The target was an HMA domain-containing protein from Candidatus Marsarchaeota, possibly just one domain of it.

Target sequence: MSPYYVGDLEMSVNKKVAIIKVRGMHCEGCAKSIENALRLLDGVSSASVEFNKRRAIVEYNPEITDVDKLRQAITDAGYDA

Starting binder, a nanobody (VHH), numbered sequentially along the chain rather than by an antibody scheme: EVQLVESGGGLVQAGGSLRLFCAASGFTDDIVQGAWLRQAPGKRREWVAYINILGTTDYADSVRDRFTISRDNAKNTVSLQMNSLKPEDTAIYFCAAADPGSSGPYNDERFYQHWGQGTQVTVSS

In silico complex, binder last:
């Protein structure tokens, strides 16, 4: 048995990075809430929300999720994307 | 327009170290996905290292554990620390950047839309 997943090695070069404009953030706490919502989504390996630039930056597996689902997670959290 | 400018290349003895820098100019946006690629004489350009704005890194097997890619968000720069250099590392080193949503794997040069002019690294025996 391999001590590590072959899938992790194969998927590392297929990650995508999206930048999504976010409206309706009022404070740093809002940014944190969106980050948490994105990080819980299947296929998201990393996310950062920049309050001052009004954007979410998301690293994701395009075979599992897509930008529309990322936008929906932001909308479901109560923000416009 | 996006412009990438490499610096830090030069001549170094085998076993030595060198640090390359890549600066973005004319940008209003940060370098979201950056990479270093290299082309040795008579060879195809090959991917060396990748970094993104979230801190994810990856390396070609030939340089893993000897090279370290890093970025400075405040200066909008990407750098490559090259340790334990070998004559085989002699090449023109290119900084490259990909737009958000670029298609394909990041270890393929076609992934990148923006390129520097290259900086020569020569490793002598």
């Amino acid at each position: 048995m391999s001590p590590y997943y072959v899938g992790d090695l194969e998927m590392s070069v297929n990650k995508k990075v999206a930048i999504i404009k976010v409206r309706g953030m009022h404070c740093e706490g809002c940014a944190k809430s969106i980050e948490n919502a994105l990080r819980l989504l299947d296929g998201v390996s990393s996310a950062s929300v920049e309050f001052n630039k009004r954007r979410a930056i998301v690293e994701y597996n395009p075979e599992i999720t897509d930008v529309d689902k990322l936008r929906q997670a932001i909308t479901d959290a109560g923000y416009d994307a | 327009e996006v412009q990438l400018v490499e610096s830090g290349g030069g001549l170094v003895q085998a076993g030595g170290s060198l640090r390359l820098f890549c600066a973005a100019s004319g940008f209003t946006d940060d370098i979201v996905q950056g990479a270093w690629l290299r082309q040795a004489p008579g060879k195809r350009r090959e991917w060396v290292a990748y970094i993104n704005i979230l801190g994810t890194t990856d390396y070609a097997d030939s340089v893993r554990d000897r090279f370290t890619i890093s970025r400075d968000n405040a200066k909008n720069t990407v750098s490559l620390q090259m340790n334990s250099l070998k004559p085989e590392d002699t090449a023109i080193y290119f900084c490259a950047a990909a737009d958000p949503g670029s298609s394909g794997p990041y270890n393929d040069e076609r992934f990148y839309q923006h390129w520097g002019q290259g900086t020569q690294v020569t490793v002598s025996s």

All structures and binding outcomes here were computed, not measured.

In the starting binder, N52R sharply reduced predicted binding. N52, in CDR2, had rested against target V17 and hydrogen-bonded to target E59, whereas the arginine mutant could not be placed reliably on the target. Arginine can pair with glutamate, but it was probably too long for the space that asparagine filled. The starting design remained the parent, meaning the best design so far and the basis for the next mutant.

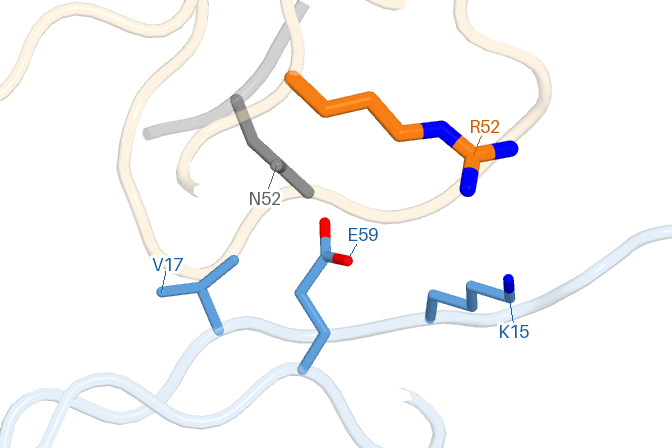
N52R with target K15, V17 and E59, showing the old side chain in gray, the new one in orange and target residues in blue. Only one of the repeated predictions is pictured each time, with dashes for its possible hydrogen bonds; the description keeps to bonds found in a majority of the models.

The binder was changed by D58K, and what followed for predicted binding was impairment. D58 in CDR2 had only grazed target S12 and V13, and the lysine made no lasting contact. So little direct contact was lost that the charge reversal itself seemed the likelier cause.

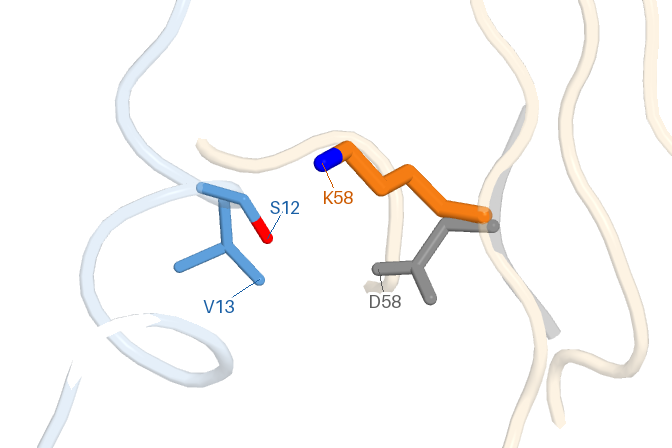
D58K beside target S12 and V13.

Modelled engagement of the target by the I53L+Y106E mutant waned greatly. In the parent, CDR2 residue I53 lay against target I57, while CDR3 residue Y106 covered target S12 and V13 and hydrogen-bonded to the backbone of each. The mutant had no dependable binding position. Trading an aromatic ring for a charge beside a valine may have been costly, but the altered branching at position 53 could also have contributed.

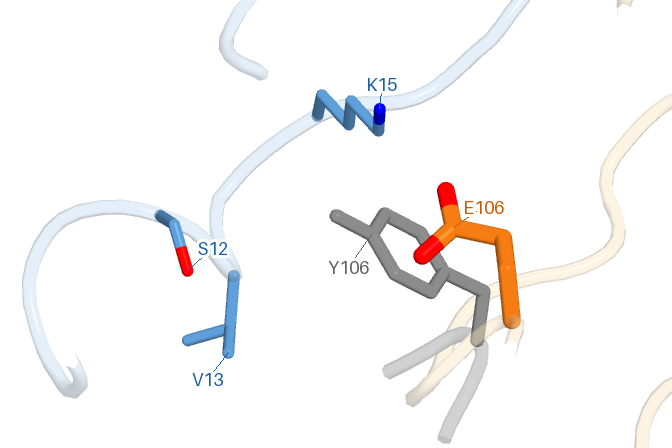
Y106E with target S12, V13 and K15.

For P105M, the predicted call was no real effect on binding. Proline and methionine at this CDR3 position both leaned on target V13. The contact apparently did not depend on the rigid proline ring, and a longer nonpolar side chain added nothing evident. The parent was kept.

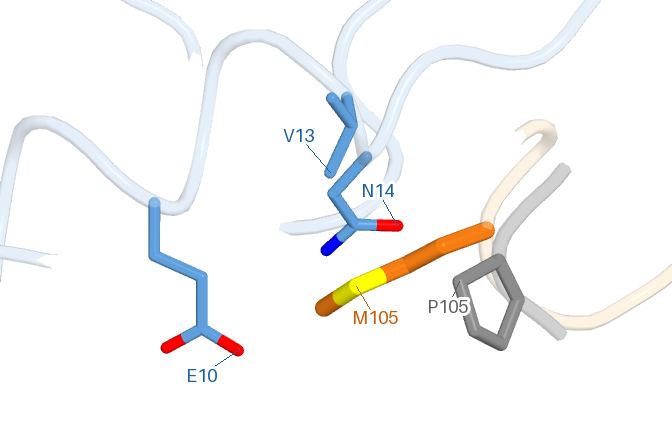
P105M near target E10, V13 and N14.

In this binder, Y106F did not appreciably alter predicted binding. Removing the hydroxyl cost the side-chain hydrogen bond to the backbone of target S12. Phenylalanine still sat against target S12 and V13 and kept the main-chain hydrogen bond with V13, suggesting that the ring and backbone mattered more than the hydroxyl. Tyrosine stayed in the parent.

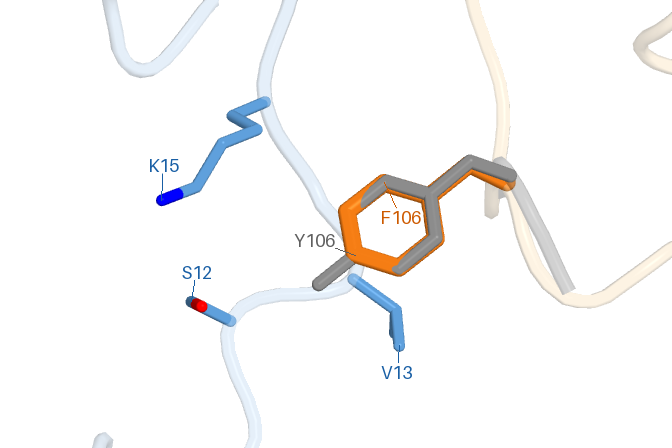
Y106F with target S12, V13 and K15.

The parent was changed by D30M+Y50F, and the computed result was weaker binding. D30 in CDR1 had formed salt bridges with target K53 and R55, although it also lay near the like charge of target E50. Methionine gave up both bridges and merely brushed K53. In CDR2, binder Y50 had made glancing contact with target V17, which phenylalanine did not sustain. The lost bridges offered the readier explanation, though the two substitutions were not tested apart.

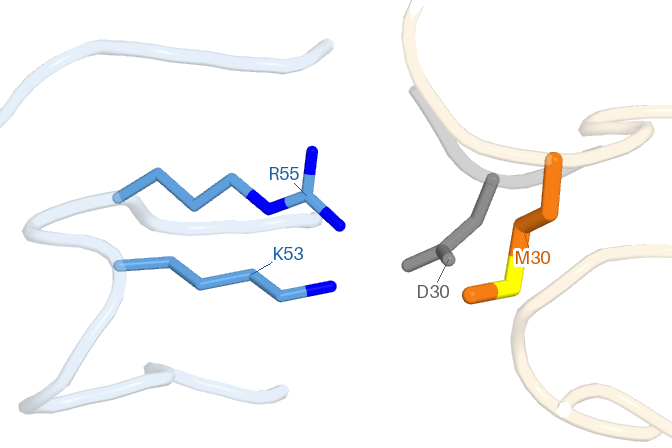
D30M beside target K53 and R55.

Predicted engagement by the D58R mutant waned. In place of the aspartate's faint contact with target S12 and V13, arginine brought a positive charge close to target K15. The binder shifted on the target, and its CDR3 residue S103 came to rest on target K16. Repulsion from K15 was a plausible cause and would also fit the earlier result with lysine.

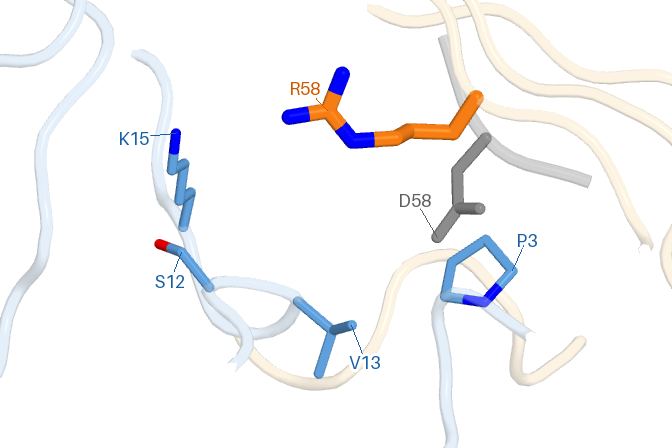
D58R with target P3, S12, V13 and K15.

Next came D58E, for which the prediction was essentially unchanged binding. Glutamate made no persistent target contact, so the light touch on target S12 and V13 seemed dispensable when the negative charge was retained. Elsewhere, binder D30 was no longer close to target E50, without any net benefit. The substitution was not carried forward.

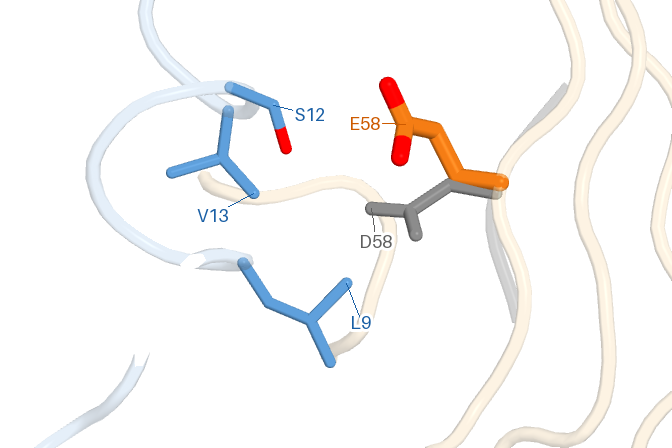
D58E near target L9, S12 and V13.

In this binder, G101R+N107H reduced modelled binding. Both positions lay in CDR3. G101 had shared a main-chain hydrogen bond with target V17, and arginine lost it without finding another stable contact. Histidine at 107 lay against target V13 as asparagine had, but the neighbouring Y106 lost its packing there. The larger side chains may have disturbed how the loop sat, although the share of each could not be separated.

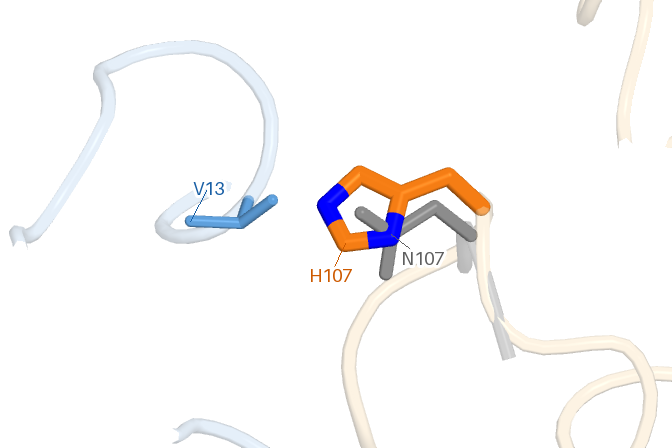
N107H beside target V13.

The binder was changed by N107D, with no net effect on predicted binding. Asparagine had rested on target V13, while aspartate lost that contact and sat near the like charge of target E10. Both changes looked unfavorable, so the contacts did not explain the tolerance. The parent kept N107.

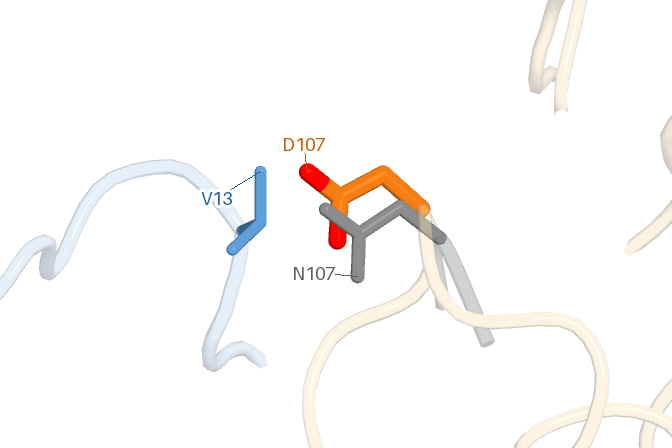
N107D beside target V13.

Computed engagement by the Y50E mutant fell steeply. Binder Y50 had only skimmed target V17, yet with glutamate there no trustworthy complex emerged. That small contact could hardly account for the size of the loss. The ring may have supported the surrounding binder loops, or a charge may have been poorly accommodated near the nonpolar valine.

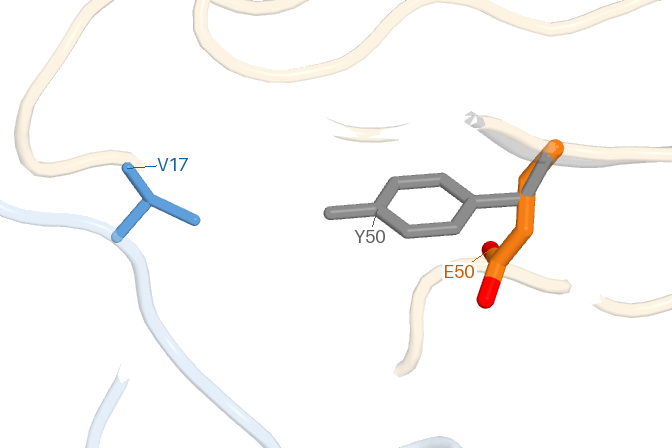
Y50E near target V17, with the mutant laid onto the parent's pose.

For V32F, the predicted call was much weaker binding. V32 in CDR1 had nestled against target V17 and I19, two nonpolar residues on the same strand, and the phenylalanine mutant found no convincing fit. Since both side chains are hydrophobic, size and shape were the likely problem: this patch seemed to have room for a small branched group but not for a ring.

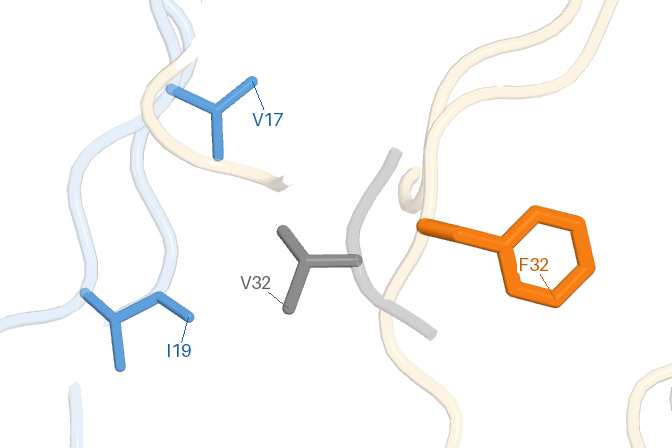
V32F with target V17 and I19.

In this binder, D58Y greatly reduced predicted binding. Aspartate had been at the fringe of the interface, by target S12 and V13, but the tyrosine mutant could not be positioned with any certainty. Of the replacements tried here, only glutamate was tolerated. This suggested a preference for negative charge, perhaps because of target K15, with a further penalty for aromatic bulk.

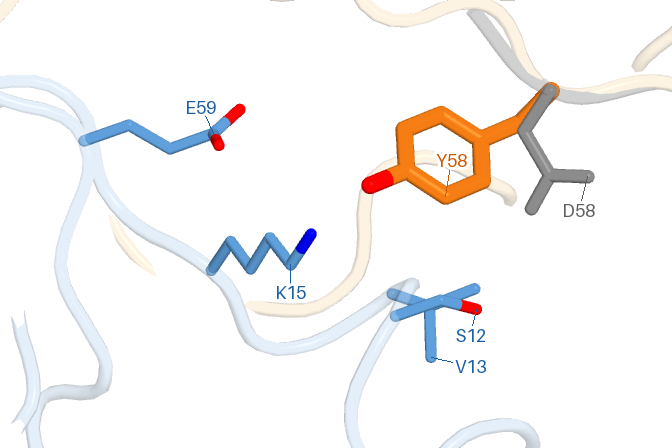
D58Y with target S12, V13, K15 and E59, the mutant laid onto the parent's pose.

The binder was changed by D30E+S102G, and what followed for predicted binding was enhancement. E30 kept the salt bridges to target K53 and R55 and was no longer close to target E50. In CDR3, S102 had scarcely reached target K16, whereas G102 hydrogen-bonded to it through the backbone. The longer acid may have met the basic pair more comfortably, and glycine may have let the loop turn toward K16, but neither could be credited alone. This mutant became the parent.

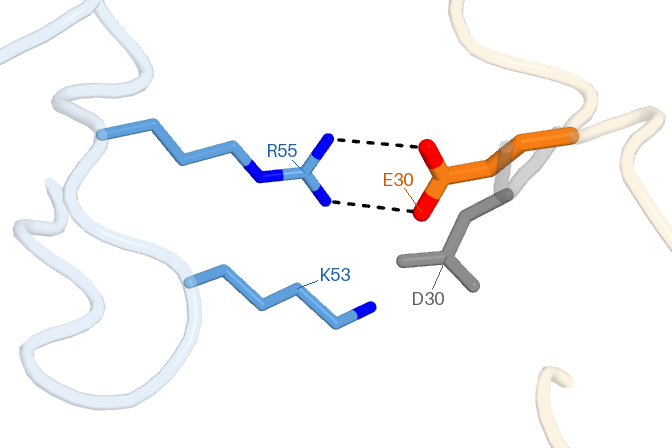
D30E beside target K53 and R55.

Modelled engagement by the Q33L+T56S mutant dropped far below that of the new parent. Q33 in CDR1 had packed against target V17, while leucine made only marginal contact with target L9 and V17. In CDR2, serine retained the hydrogen bond of T56 to target E59 but not its packing. The binder also shifted, losing the contact of V32 with target V17 and the backbone hydrogen bonds from G101 to target V17 and from G102 to target K16. Either the loss of a polar amide or the loss of a methyl group could have started this wider loosening, and neither substitution was kept.

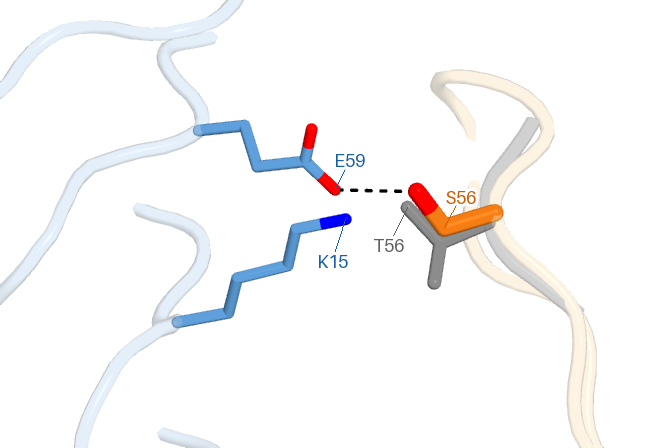
T56S with target K15 and E59, the parent laid onto the mutant's pose.

Next came G101S, for which the prediction was stronger binding. Serine lost the glycine's main-chain hydrogen bond with target V17 and had no stable target contact of its own. Instead, binder Q33 gained a hydrogen bond to the V17 backbone, Y106 settled against target K15, and F111 in CDR3 met target K16. Binder L54 and P100 lost their packing on target V58 and I19, respectively. The benefit therefore appeared indirect, perhaps from a rearranged CDR3 that let other residues hold target K15 to V17 more closely. G101S was carried forward.

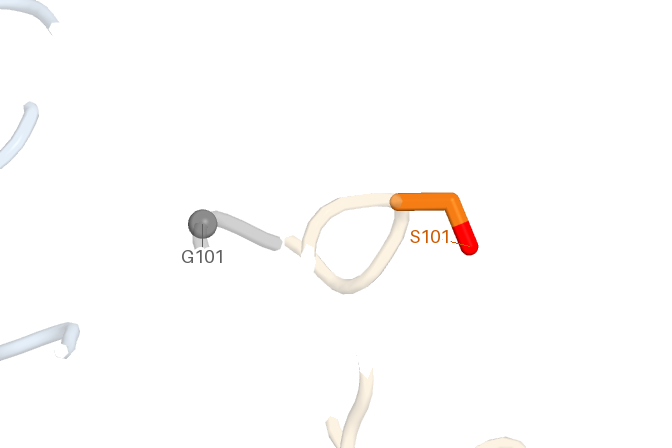
G101S with the parent laid onto the mutant's pose and no target residue near enough to be drawn.

In this parent, Q33E boosted predicted binding. Glutamine had by now been lying against target K16 and V17 and hydrogen-bonding to the V17 backbone. Glutamate preserved all of this and added a salt bridge with K16, while the binder's backbone hydrogen bond to that lysine passed from G102 to D99. The gain probably came from adding a complementary charge with almost no change of shape. This mutant became the parent.

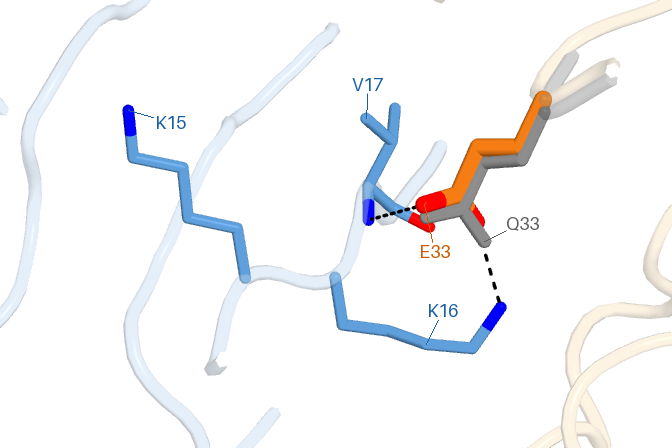
Q33E with target K15, K16 and V17.

The binder was changed by D99Y+G102Q, and the computed result was severe impairment of binding. Tyrosine lost the backbone hydrogen bond from D99 to target K16 and held no other contact, while glutamine, like the glycine before it, only brushed K16. Binder E33 also lost its packing and salt bridge with K16 and its hydrogen bond to the backbone of target V17. Renewed packing of L54 on target V58 and P100 on target I19 did not compensate. One or both of the bulkier CDR3 residues probably disrupted the arrangement around K16, and the pair was discarded.

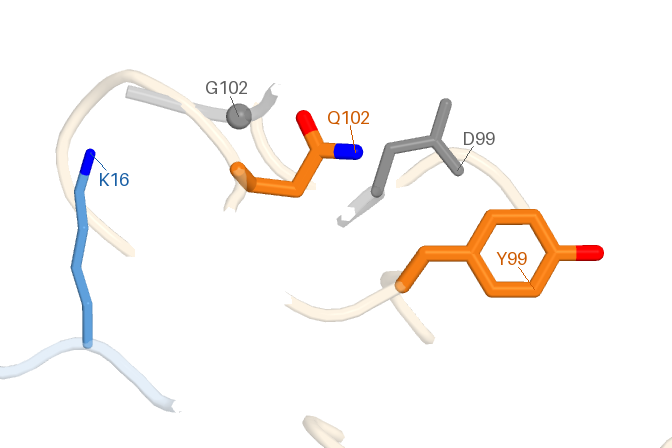
D99Y+G102Q near target K16.

The best design overall was D30E+Q33E+G101S+S102G. It was predicted to bind far better than the starting nanobody, and its interface was modelled with confidence.

Final sequence: EVQLVESGGGLVQAGGSLRLFCAASGFTDEIVEGAWLRQAPGKRREWVAYINILGTTDYADSVRDRFTISRDNAKNTVSLQMNSLKPEDTAIYFCAAADPSGSGPYNDERFYQHWGQGTQVTVSS

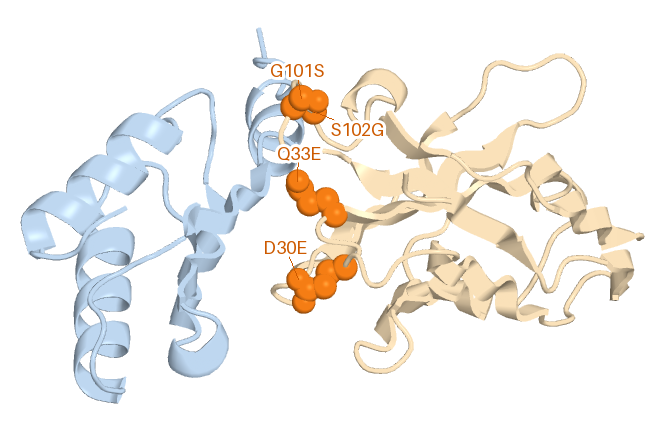
The whole final complex, with the target in pale blue, the binder in pale orange and the side chains that differ from the start as orange spheres.

The predictions favored acidic binder residues facing the target's basic ones: E30 against target K53 and R55, and E33 against target K16, where it also bonded to the backbone of V17. An acid was preferred at binder position 58 too, despite little direct contact. On the target's strands, the favored design placed a compact V32 against V17 and I19, I53 and L54 against I57, and the small polar N52 and T56 in hydrogen bonds with E59.

In CDR3, the predictions favored serine at 101, in a loop that also carried G102, with the D99 backbone and F111 meeting target K16. Around target V13, either tyrosine or phenylalanine served at binder position 106, while 105 tolerated methionine and 107 aspartate. The binder substitutions to avoid, by these predictions, were bulky residues at 32 and 52, glutamate at 50, and basic residues or tyrosine at 58. Paired substitutions were also disfavored when they removed the ring at 106, the salt bridges at 30, or the hydrogen bonds to target K16 and V17.